# Nanobody design review: histidinol-phosphate aminotransferase 2

The target was histidinol-phosphate aminotransferase 2 from Pseudomonadota.

Target sequence: MQDTEYLEEGRRLNESGMLQLQEGFRELGLGWIPSKGNFICVDLGQVAAPVFQGLLREGVIVRPVANYGMPNHLRITIGLPAENSRFLEALAKVLARG

Starting nanobody, numbered sequentially along the chain: QVQLVESGGGLVQPGGSLRLSCAASGSISDIRVMGWYRQAPGKQRELVAHIFSRGLTVYADSVKGRFTISRDNAKNTVYLQMNSLKPEDTAVYYCNERTTDPGTPIFSKEGVTESWGQGTQVTVSS

Backbone model:
């Protein structure tokens, strides 16, 4: 009983965070690759390396995936709502600069 | 076309507050982001704040914690609440909007239309 409730709450948090990130990407006009896991790959529409470096300067760590043939994408781990918001703010800031 | 009208600038003492307003009119249904930029004499125009359609906000490091951007969608008006003003905040403040085609990254060079207000002067001086 309580393990089932815990598992269902975990699913809701992951689904909610996925939607939060997707809404943020939609707001920025960015695409993404669908995922069933705890991550999402955003398509930046530009080479990701400068954006990755900009995010690092903002204290945000994401995963580049250029070595998998995806030089315009970044892999984002879905976090808590505040963590997702911090990432989206940093991403929007980095993209606006450059 | 989108027209932007700023108001609320003026002269204020250090530590004071001002609230800027930017009213949007015209072909406004496709605006994706509105915001404020500023330009001090002899400097380049710099971002102050953006607000996106679903409430995502971005602030320059120099104003974060002191300035708050907000939007009244019913009035198509964006506000910039400026608290704890400093002499280095002295500038002409410009309202900006960006309109994009669906699926276009907002900060792309193509498929983006921008409009700018005429600017409002903010002066912070003893």
């Amino acid at each position: 009983m309580q393990d089932t409730e815990y598992l269902e709450e975990g699913r809701r948090l992951n689904e909610s965070g996925m939607l939060q990130l997707q809404e943020g990407f939609r707001e920025l006009g960015l695409g993404w690759i669908p995922s069933k896991g705890n991550f999402i790959c955003v398509d930046l529409g530009q080479v990701a390396a400068p954006v990755f470096q900009g995010l690092l300067r903002e204290g945000v760590i994401v995963r580049p995936v250029a070595n998998y043939g995806m030089p315009n994408h970044l892999r984002i781990t879905i976090g808590l709502p505040a963590e997702n918001s911090r990432f989206l703010e940093a991403l929007a800031k980095v993209l606006a600069r450059g | 076309q989108v027209q932007l009208v700023e108001s609320g600038g003026g002269l204020v003492q250090p530590g004071g507050s001002l609230r800027l307003s930017c009213a949007a009119s015209g072909s406004i249904s496709d605006i994706r982001v509105m915001g404020w930029y500023r330009q001090a004499p002899g400097k380049q125009r710099e971002l102050v704040a953006h607000i996106f359609s679903r409430g995502l906000t971005v602030y320059a490091d120099s104003v974060k914690g002191r300035f708050t951007i907000s939007r009244d969608n019913a009035k198509n008006t964006v506000y910039l609440q400026m608290n704890s003003l400093k002499p280095e905040d002295t500038a002409v403040y410009y309202c900006n909007e960006r309109t994009t085609d669906p699926g276009t990254p907002i900060f792309s060079k193509e498929g983006v239309t921008e409009s700018w207000g005429q600017g409002t002067q903010v002066t912070v001086s003893s």

All structures and binding effects described here were computed, and none was measured.

## R54Y and T57R

The first mutant combined R54Y and T57R in CDR2 and was a far poorer predicted binder than the starting design, which remained the current lead. Arg54 had formed a salt bridge with the target's Glu23 and lain against its Glu27, with a backbone hydrogen bond there too. Thr57 had only grazed target Glu89. The mutant could not be placed reliably on the target. Tyrosine cannot keep the salt bridge, which may have mattered, but the bulkier Arg57 could also have been responsible.

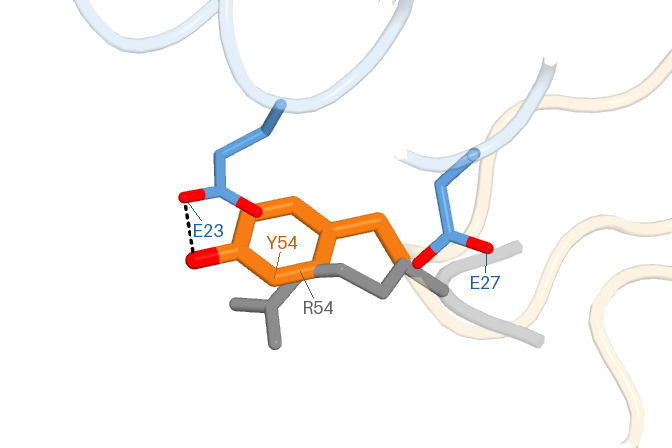
R54Y beside target Glu23 and Glu27, with the old side chain in gray, the new one in orange and target residues in blue. Dashes in these pictures mark polar contacts in a single prediction; a bond that most other predictions lack is treated as absent in the text.

## G55V and F107Y

G55V in CDR2, together with F107Y in CDR3, was strongly favored by the calculation. Gly55 had scarcely reached target Glu27, whereas Val55 made a backbone hydrogen bond to it and rested against target Glu23. Tyr107 kept phenylalanine's contacts with the target's Leu95 and Ala96 and added Leu28. Elsewhere in the binder, Ser53 gained a hydrogen bond to target Glu27, and Phe52 lost contact with target Ala92. Fuller packing against the target's helices probably helped, though neither mutation could be credited alone. This mutant became the current lead.

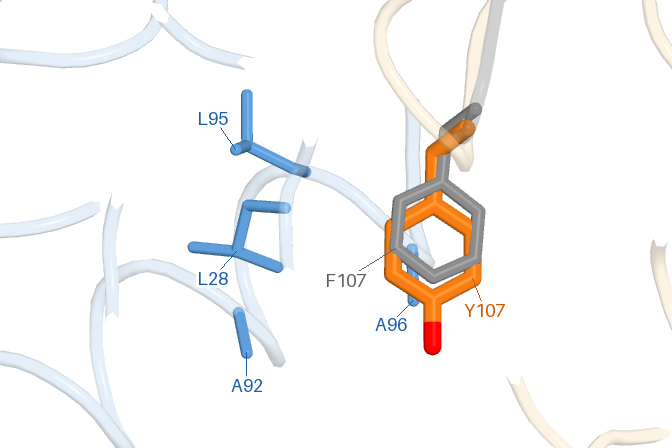
F107Y with target Leu28, Ala92, Leu95 and Ala96.

## F52V and V58Q

With F52V and V58Q in CDR2, the nanobody was expected to be a much weaker binder than the current lead. Phe52 had covered the target's Glu27 and Leu28, and Val58 its Ala92 and Lys93. No dependable binding mode emerged. Shrinking one nonpolar side chain and making the other polar may have loosened the hold on both helices at once.

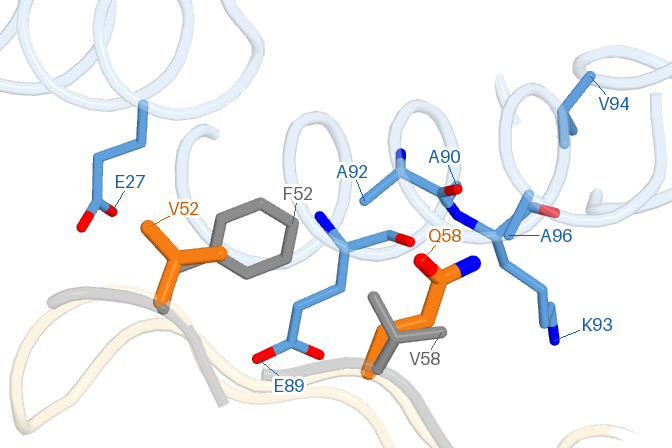
V58Q and F52V overlaid on the earlier design's pose, near target Glu27, Glu89, Ala92 and Lys93.

## T104S

The CDR3 mutation T104S gave a poorer predicted binder. Threonine and serine both just brushed Gly29 in a target loop, so the contacts did not explain the loss. Threonine's branched side chain may have helped to shape CDR3.

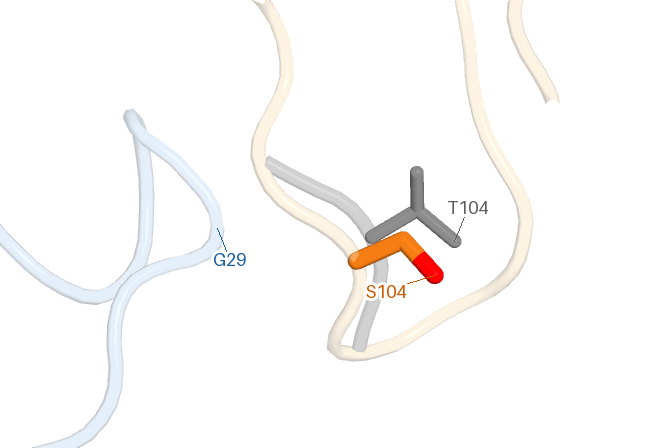
T104S beside target Gly29.

## P105M

P105M, one position along CDR3, was strongly disfavored by the calculation. Methionine sat against target Leu30 as proline had, but the binder's Tyr107 lost its packing with target Leu28. Proline's ring restricts the backbone, and that restraint plausibly positioned the loop in a way that flexible methionine could not.

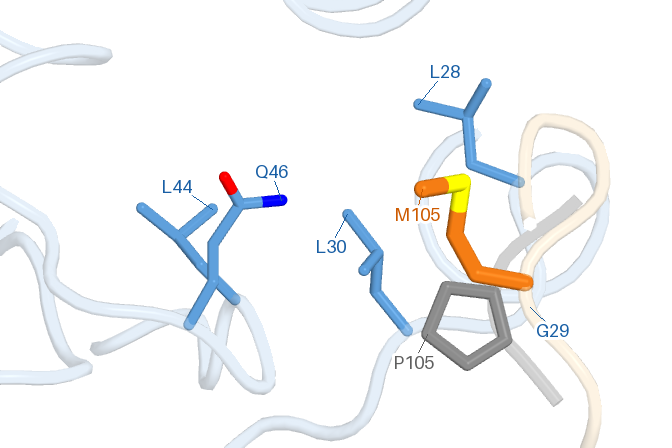
P105M with target Leu28, Gly29, Leu30, Leu44 and Gln46.

## F52Y and Y107R

Pairing F52Y in CDR2 with Y107R in CDR3 produced a far poorer predicted binder. Phe52 had lain against target Glu27 and Leu28, and Tyr107 against target Leu28, Leu95 and Ala96. The mutant's placement was too uncertain to assign new contacts. Arginine's charge seemed ill suited to that nonpolar patch, although the added hydroxyl at position 52 could also have contributed.

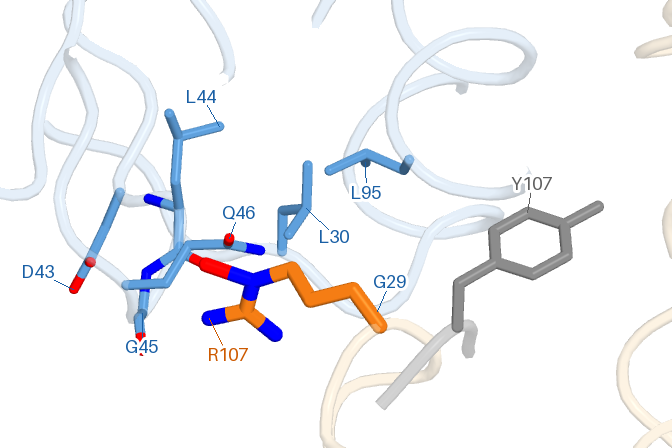
Y107R near target Gly29, Leu30, Leu44, Gly45 and Leu95.

## S53D

The calculation strongly disfavored S53D in CDR2. Ser53 had hydrogen-bonded to target Glu27 through both backbone and side chain, and the mutant yielded no trustworthy complex. Aspartate replaced a hydrogen-bond donor with a negative charge near the target's Glu23 and Glu27, making repulsion a likely cause.

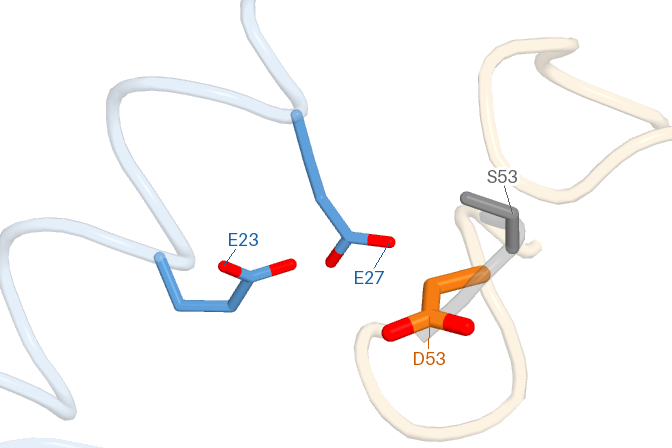
S53D overlaid on the earlier design's pose, with target Glu23 and Glu27.

## P105L

The CDR3 mutant P105L was expected to be a much weaker binder. Proline had nestled against target Leu30, while the leucine version had no well-defined position on the target. As with methionine, hydrophobicity apparently could not substitute for proline's compact, rigid ring.

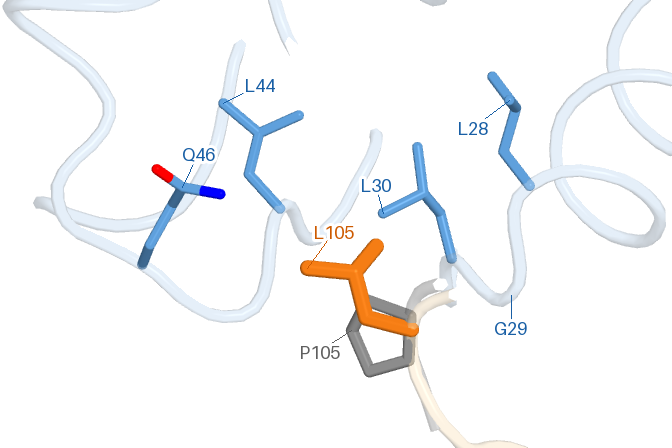
P105L with target Leu28, Gly29, Leu30, Leu44 and Gln46.

## P105T

P105T was a far poorer predicted binder than the current lead. The complex could not be modelled with confidence, leaving the fate of the contact with target Leu30 unknown. Threonine is close to proline in size, so excess bulk was unlikely to explain all the losses here, and backbone shape fitted them better.

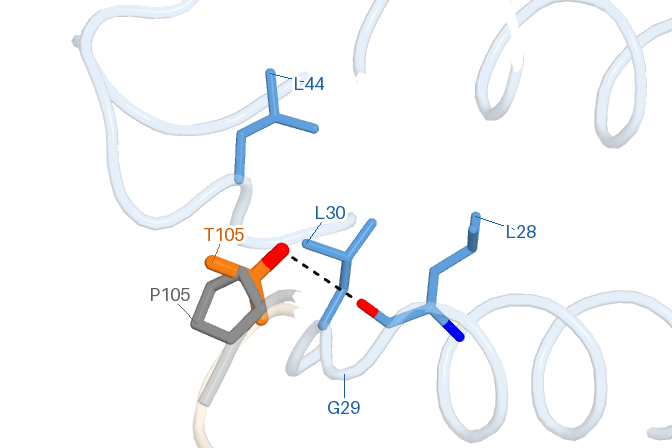
P105T with target Leu28, Gly29, Leu30 and Leu44.

## L56Q

L56Q in CDR2 was disfavored by the calculation. Leu56 had packed among the target's Gly24, Leu28 and Leu88 and made a backbone hydrogen bond to Glu27. Gln56 retained only that bond. The binder also lost a hydrogen bond from Ser53 to target Glu27 and the contact of Tyr107 with target Leu28. A polar amide was probably a poor match for this nonpolar surface between helices.

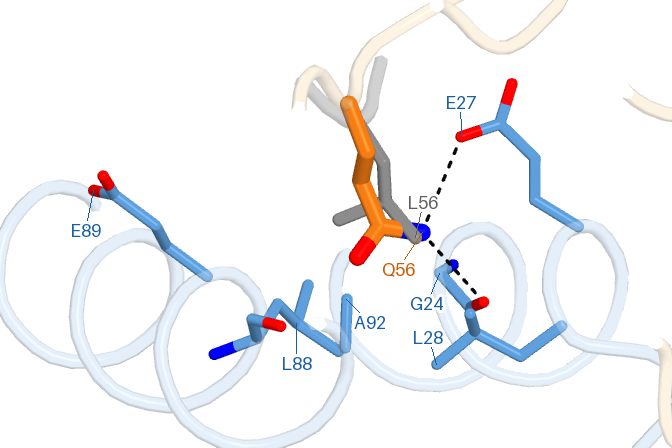
L56Q among target Gly24, Glu27, Leu28, Leu88, Glu89 and Ala92.

## P102A and G103D

Together, P102A and G103D in CDR3 left predicted binding essentially unchanged, and neither was carried forward. Pro102 had no lasting target contact, while Ala102 skimmed target Gly29. Gly103 had skimmed that same residue, while Asp103 touched nothing consistently. Both positions appeared peripheral to the interface.

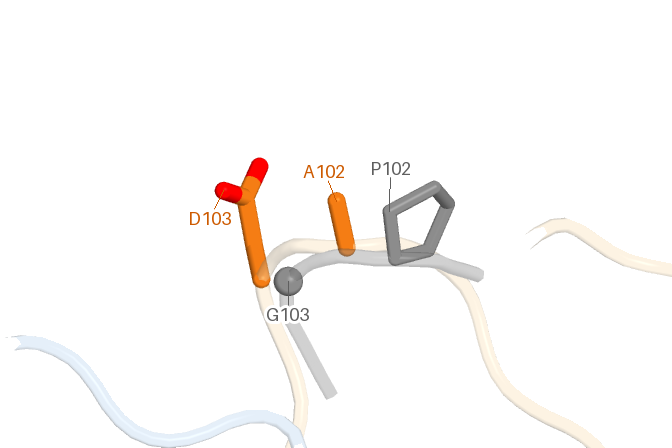
P102A and G103D, with no target residue close enough to be drawn.

## R32K and F52S

The mutant carrying R32K in CDR1 and F52S in CDR2 was expected to be a much weaker binder. Arg32 had hydrogen-bonded to the backbone of target Arg26 and Glu27, but Lys32 made no stable contact. Ser52 still touched target Glu27 and formed a hydrogen bond with it, yet lacked phenylalanine's reach to target Leu28. The binder's Ser53 and Leu56 also lost their backbone hydrogen bonds to Glu27, and Tyr107 lost its contact with Leu28. Removing either arginine's branched donor group or the aromatic ring could have unsettled this network.

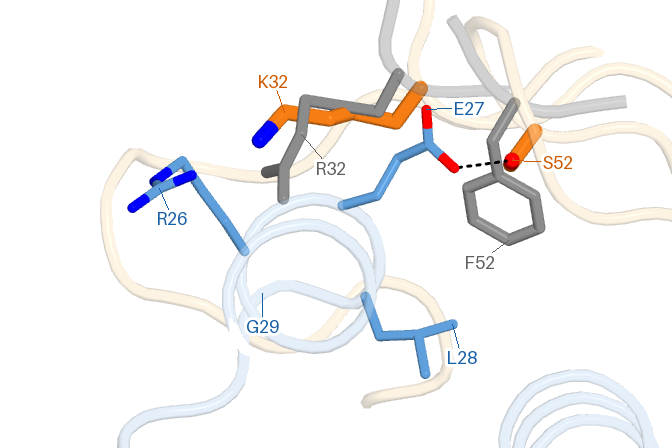
F52S and R32K with target Arg26, Glu27, Leu28 and Gly29.

## Y107I

Y107I in CDR3 was heavily disfavored by the calculation. Tyrosine had spanned the target's Leu28, Leu95 and Ala96, and no reliable bound arrangement was found with isoleucine. Since both phenylalanine and tyrosine had packed here, the site seemed to call for a broad aromatic ring.

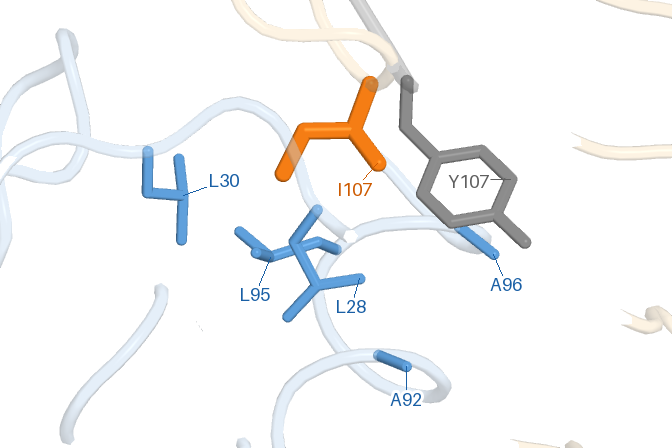
Y107I with target Leu28, Leu30, Ala92, Leu95 and Ala96.

## L56P

L56P in CDR2 made a better predicted binder, which became the current lead. Leucine had contacted target Gly24, Leu28 and Leu88, with a backbone hydrogen bond to Glu27. Proline gave up that bond and settled on target Ser85, Leu88 and Glu89, while the binder's Val55 took over Gly24 and Leu28. Ser53 lost a hydrogen bond to target Glu27, and Tyr107 no longer reached target Leu28. Wider coverage of the two helices, perhaps with a stiffer CDR2, appeared to outweigh those losses.

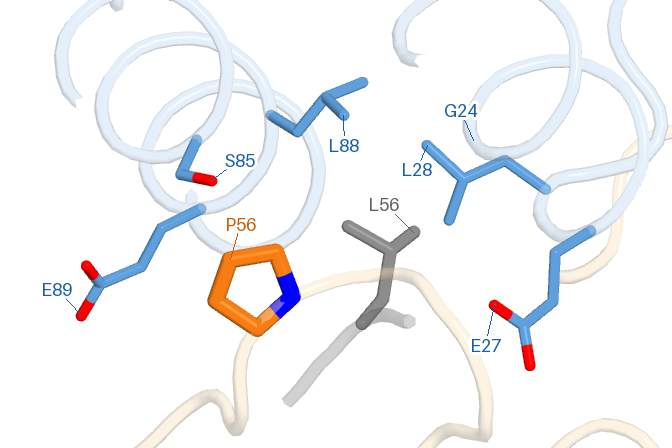
L56P among target Gly24, Glu27, Leu28, Ser85, Leu88 and Glu89.

## P56T

The P56T mutant was expected to be a weaker binder than the current lead. Proline's packing with target Ser85, Leu88 and Glu89 gave way to glancing contacts with Glu27, Leu88, Glu89 and Ala92. The binder's Val55 left target Gly24 and Leu28 for Glu23. This suggested that proline both packed well itself and held its neighbor in place.

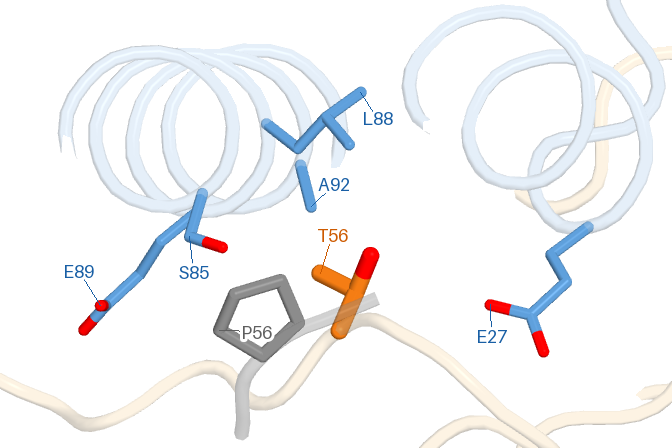
P56T with target Glu27, Ser85, Leu88, Glu89 and Ala92.

## T57F

T57F in CDR2 yielded a far poorer predicted binder. Thr57 had only a marginal contact with target Glu89, and the mutant could not be positioned convincingly, so the contacts offered little explanation. The earlier mutant containing T57R was also consistent with a position intolerant of large side chains.

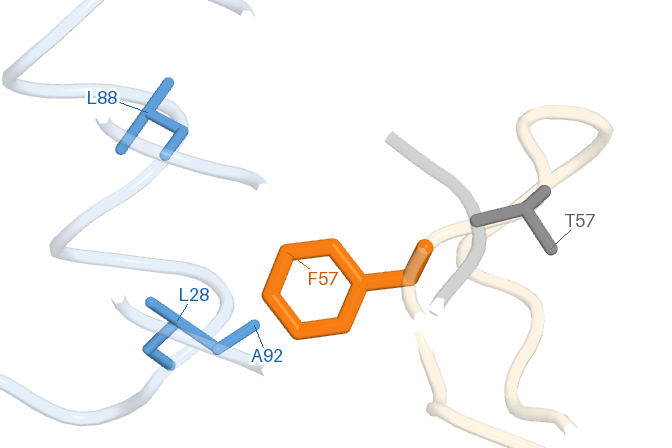
T57F overlaid on the earlier design's pose, with target Leu28, Leu88 and Ala92.

## T104A

The calculation disfavored T104A in CDR3. The faint contact with target Gly29 persisted and did not account for the result. Alanine and serine both lack threonine's branching, which supported a role in loop conformation.

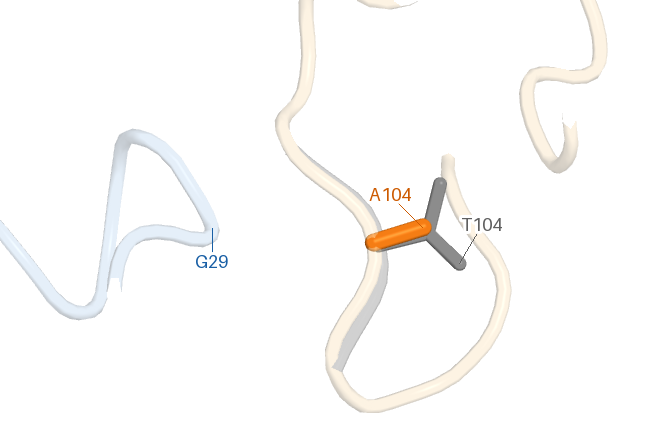
T104A beside target Gly29.

## H50L

H50L, at the start of CDR2, was expected to give a stronger binder, and this mutant became the current lead. His50 had made no persistent target contact, whereas Leu50 lightly touched the target's Ala92 and Ala96. The binder's Val58 shifted its packing from target Ala92 to Glu89. A nonpolar side chain may have suited the two alanines better, though such light contacts explained the gain only in part.

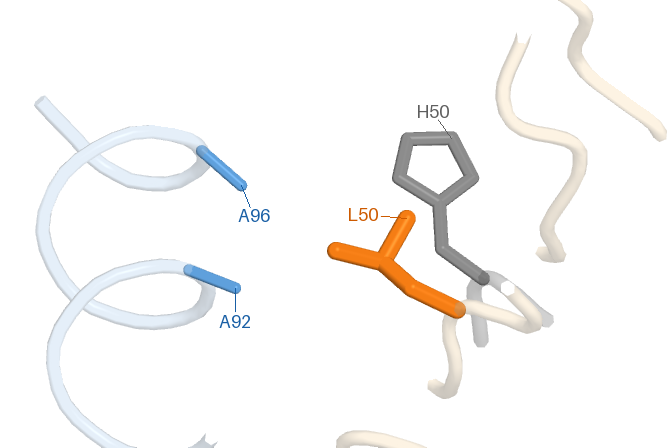
H50L with target Ala92 and Ala96.

## P56L

Restoring leucine in CDR2 through P56L gave a poorer predicted binder. Leu56 regained a backbone hydrogen bond to target Glu27 and lay against Glu27, Leu28 and Leu88, but lacked proline's contacts with Ser85 and Glu89. In the binder, Val58 recovered target Ala92, while Val55 lost its packing with target Gly24 and Glu27, and Ser53 lost its backbone hydrogen bond to Glu27. Proline again appeared to organize the surrounding loop.

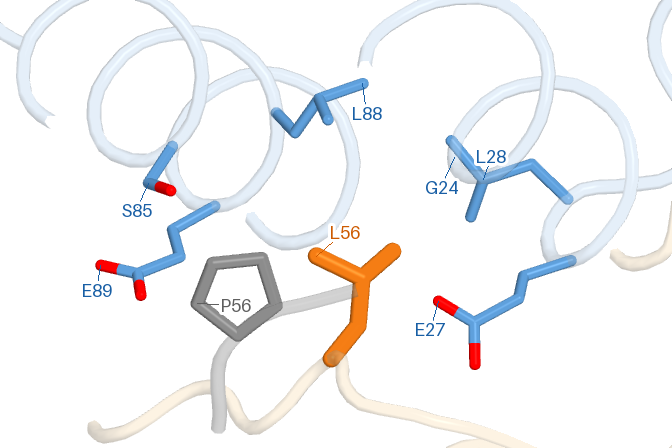
P56L among target Gly24, Glu27, Leu28, Ser85, Leu88 and Glu89.

## The design with H50L, G55V, L56P and F107Y

The best design overall carried H50L, G55V, L56P and F107Y. It was a far better predicted binder than the starting nanobody, and its interface was modelled with confidence.

Final sequence: QVQLVESGGGLVQPGGSLRLSCAASGSISDIRVMGWYRQAPGKQRELVALIFSRVPTVYADSVKGRFTISRDNAKNTVYLQMNSLKPEDTAVYYCNERTTDPGTPIYSKEGVTESWGQGTQVTVSS

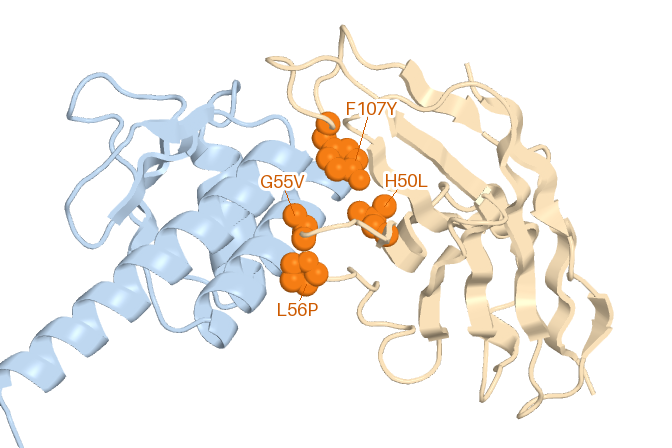
The whole final complex, with the target in pale blue, the binder in pale orange and the side chains that differ from the start as orange spheres.

## What the predictions favored

CDR2 carried much of the modelled interface, bridging two target helices. The predictions favored compact nonpolar residues there: Val55 against target Gly24, Glu27, Leu28 and Leu88, and Pro56 against target Ser85, Leu88 and Glu89. Leucine was preferred to histidine at position 50. Phe52 covered target Glu27, Leu28 and Ala92, and Val58 met target Glu89 and Lys93, although positions 52, 55 and 58 were changed only in double mutants.

The target's acidic residues were matched by hydrogen-bond donors and positive charges. The binder's Ser53, Arg54 and Val55 made backbone hydrogen bonds to target Glu27, and Arg54 paired with target Glu23. In the framework, Lys64 and Asp61 formed salt bridges with target Glu89 and Lys93, respectively. Neither was varied, and Asp61 also lay near the like-charged target Glu58.

In CDR3, the calculation favored threonine at 104, proline at 105 against target Leu30, and an aromatic ring at 107 against target Leu95 and Ala96. Ile106, never mutated, added packing and a backbone-to-backbone hydrogen bond with target Leu28.

The predictions argued against a negative charge at binder position 53, polar side chains at 56, bulk at 57, and the loss of Thr104, Pro105 or the ring at 107. Replacing Arg32, Phe52, Arg54 or Val58 also looked risky, on the weaker evidence of paired mutations.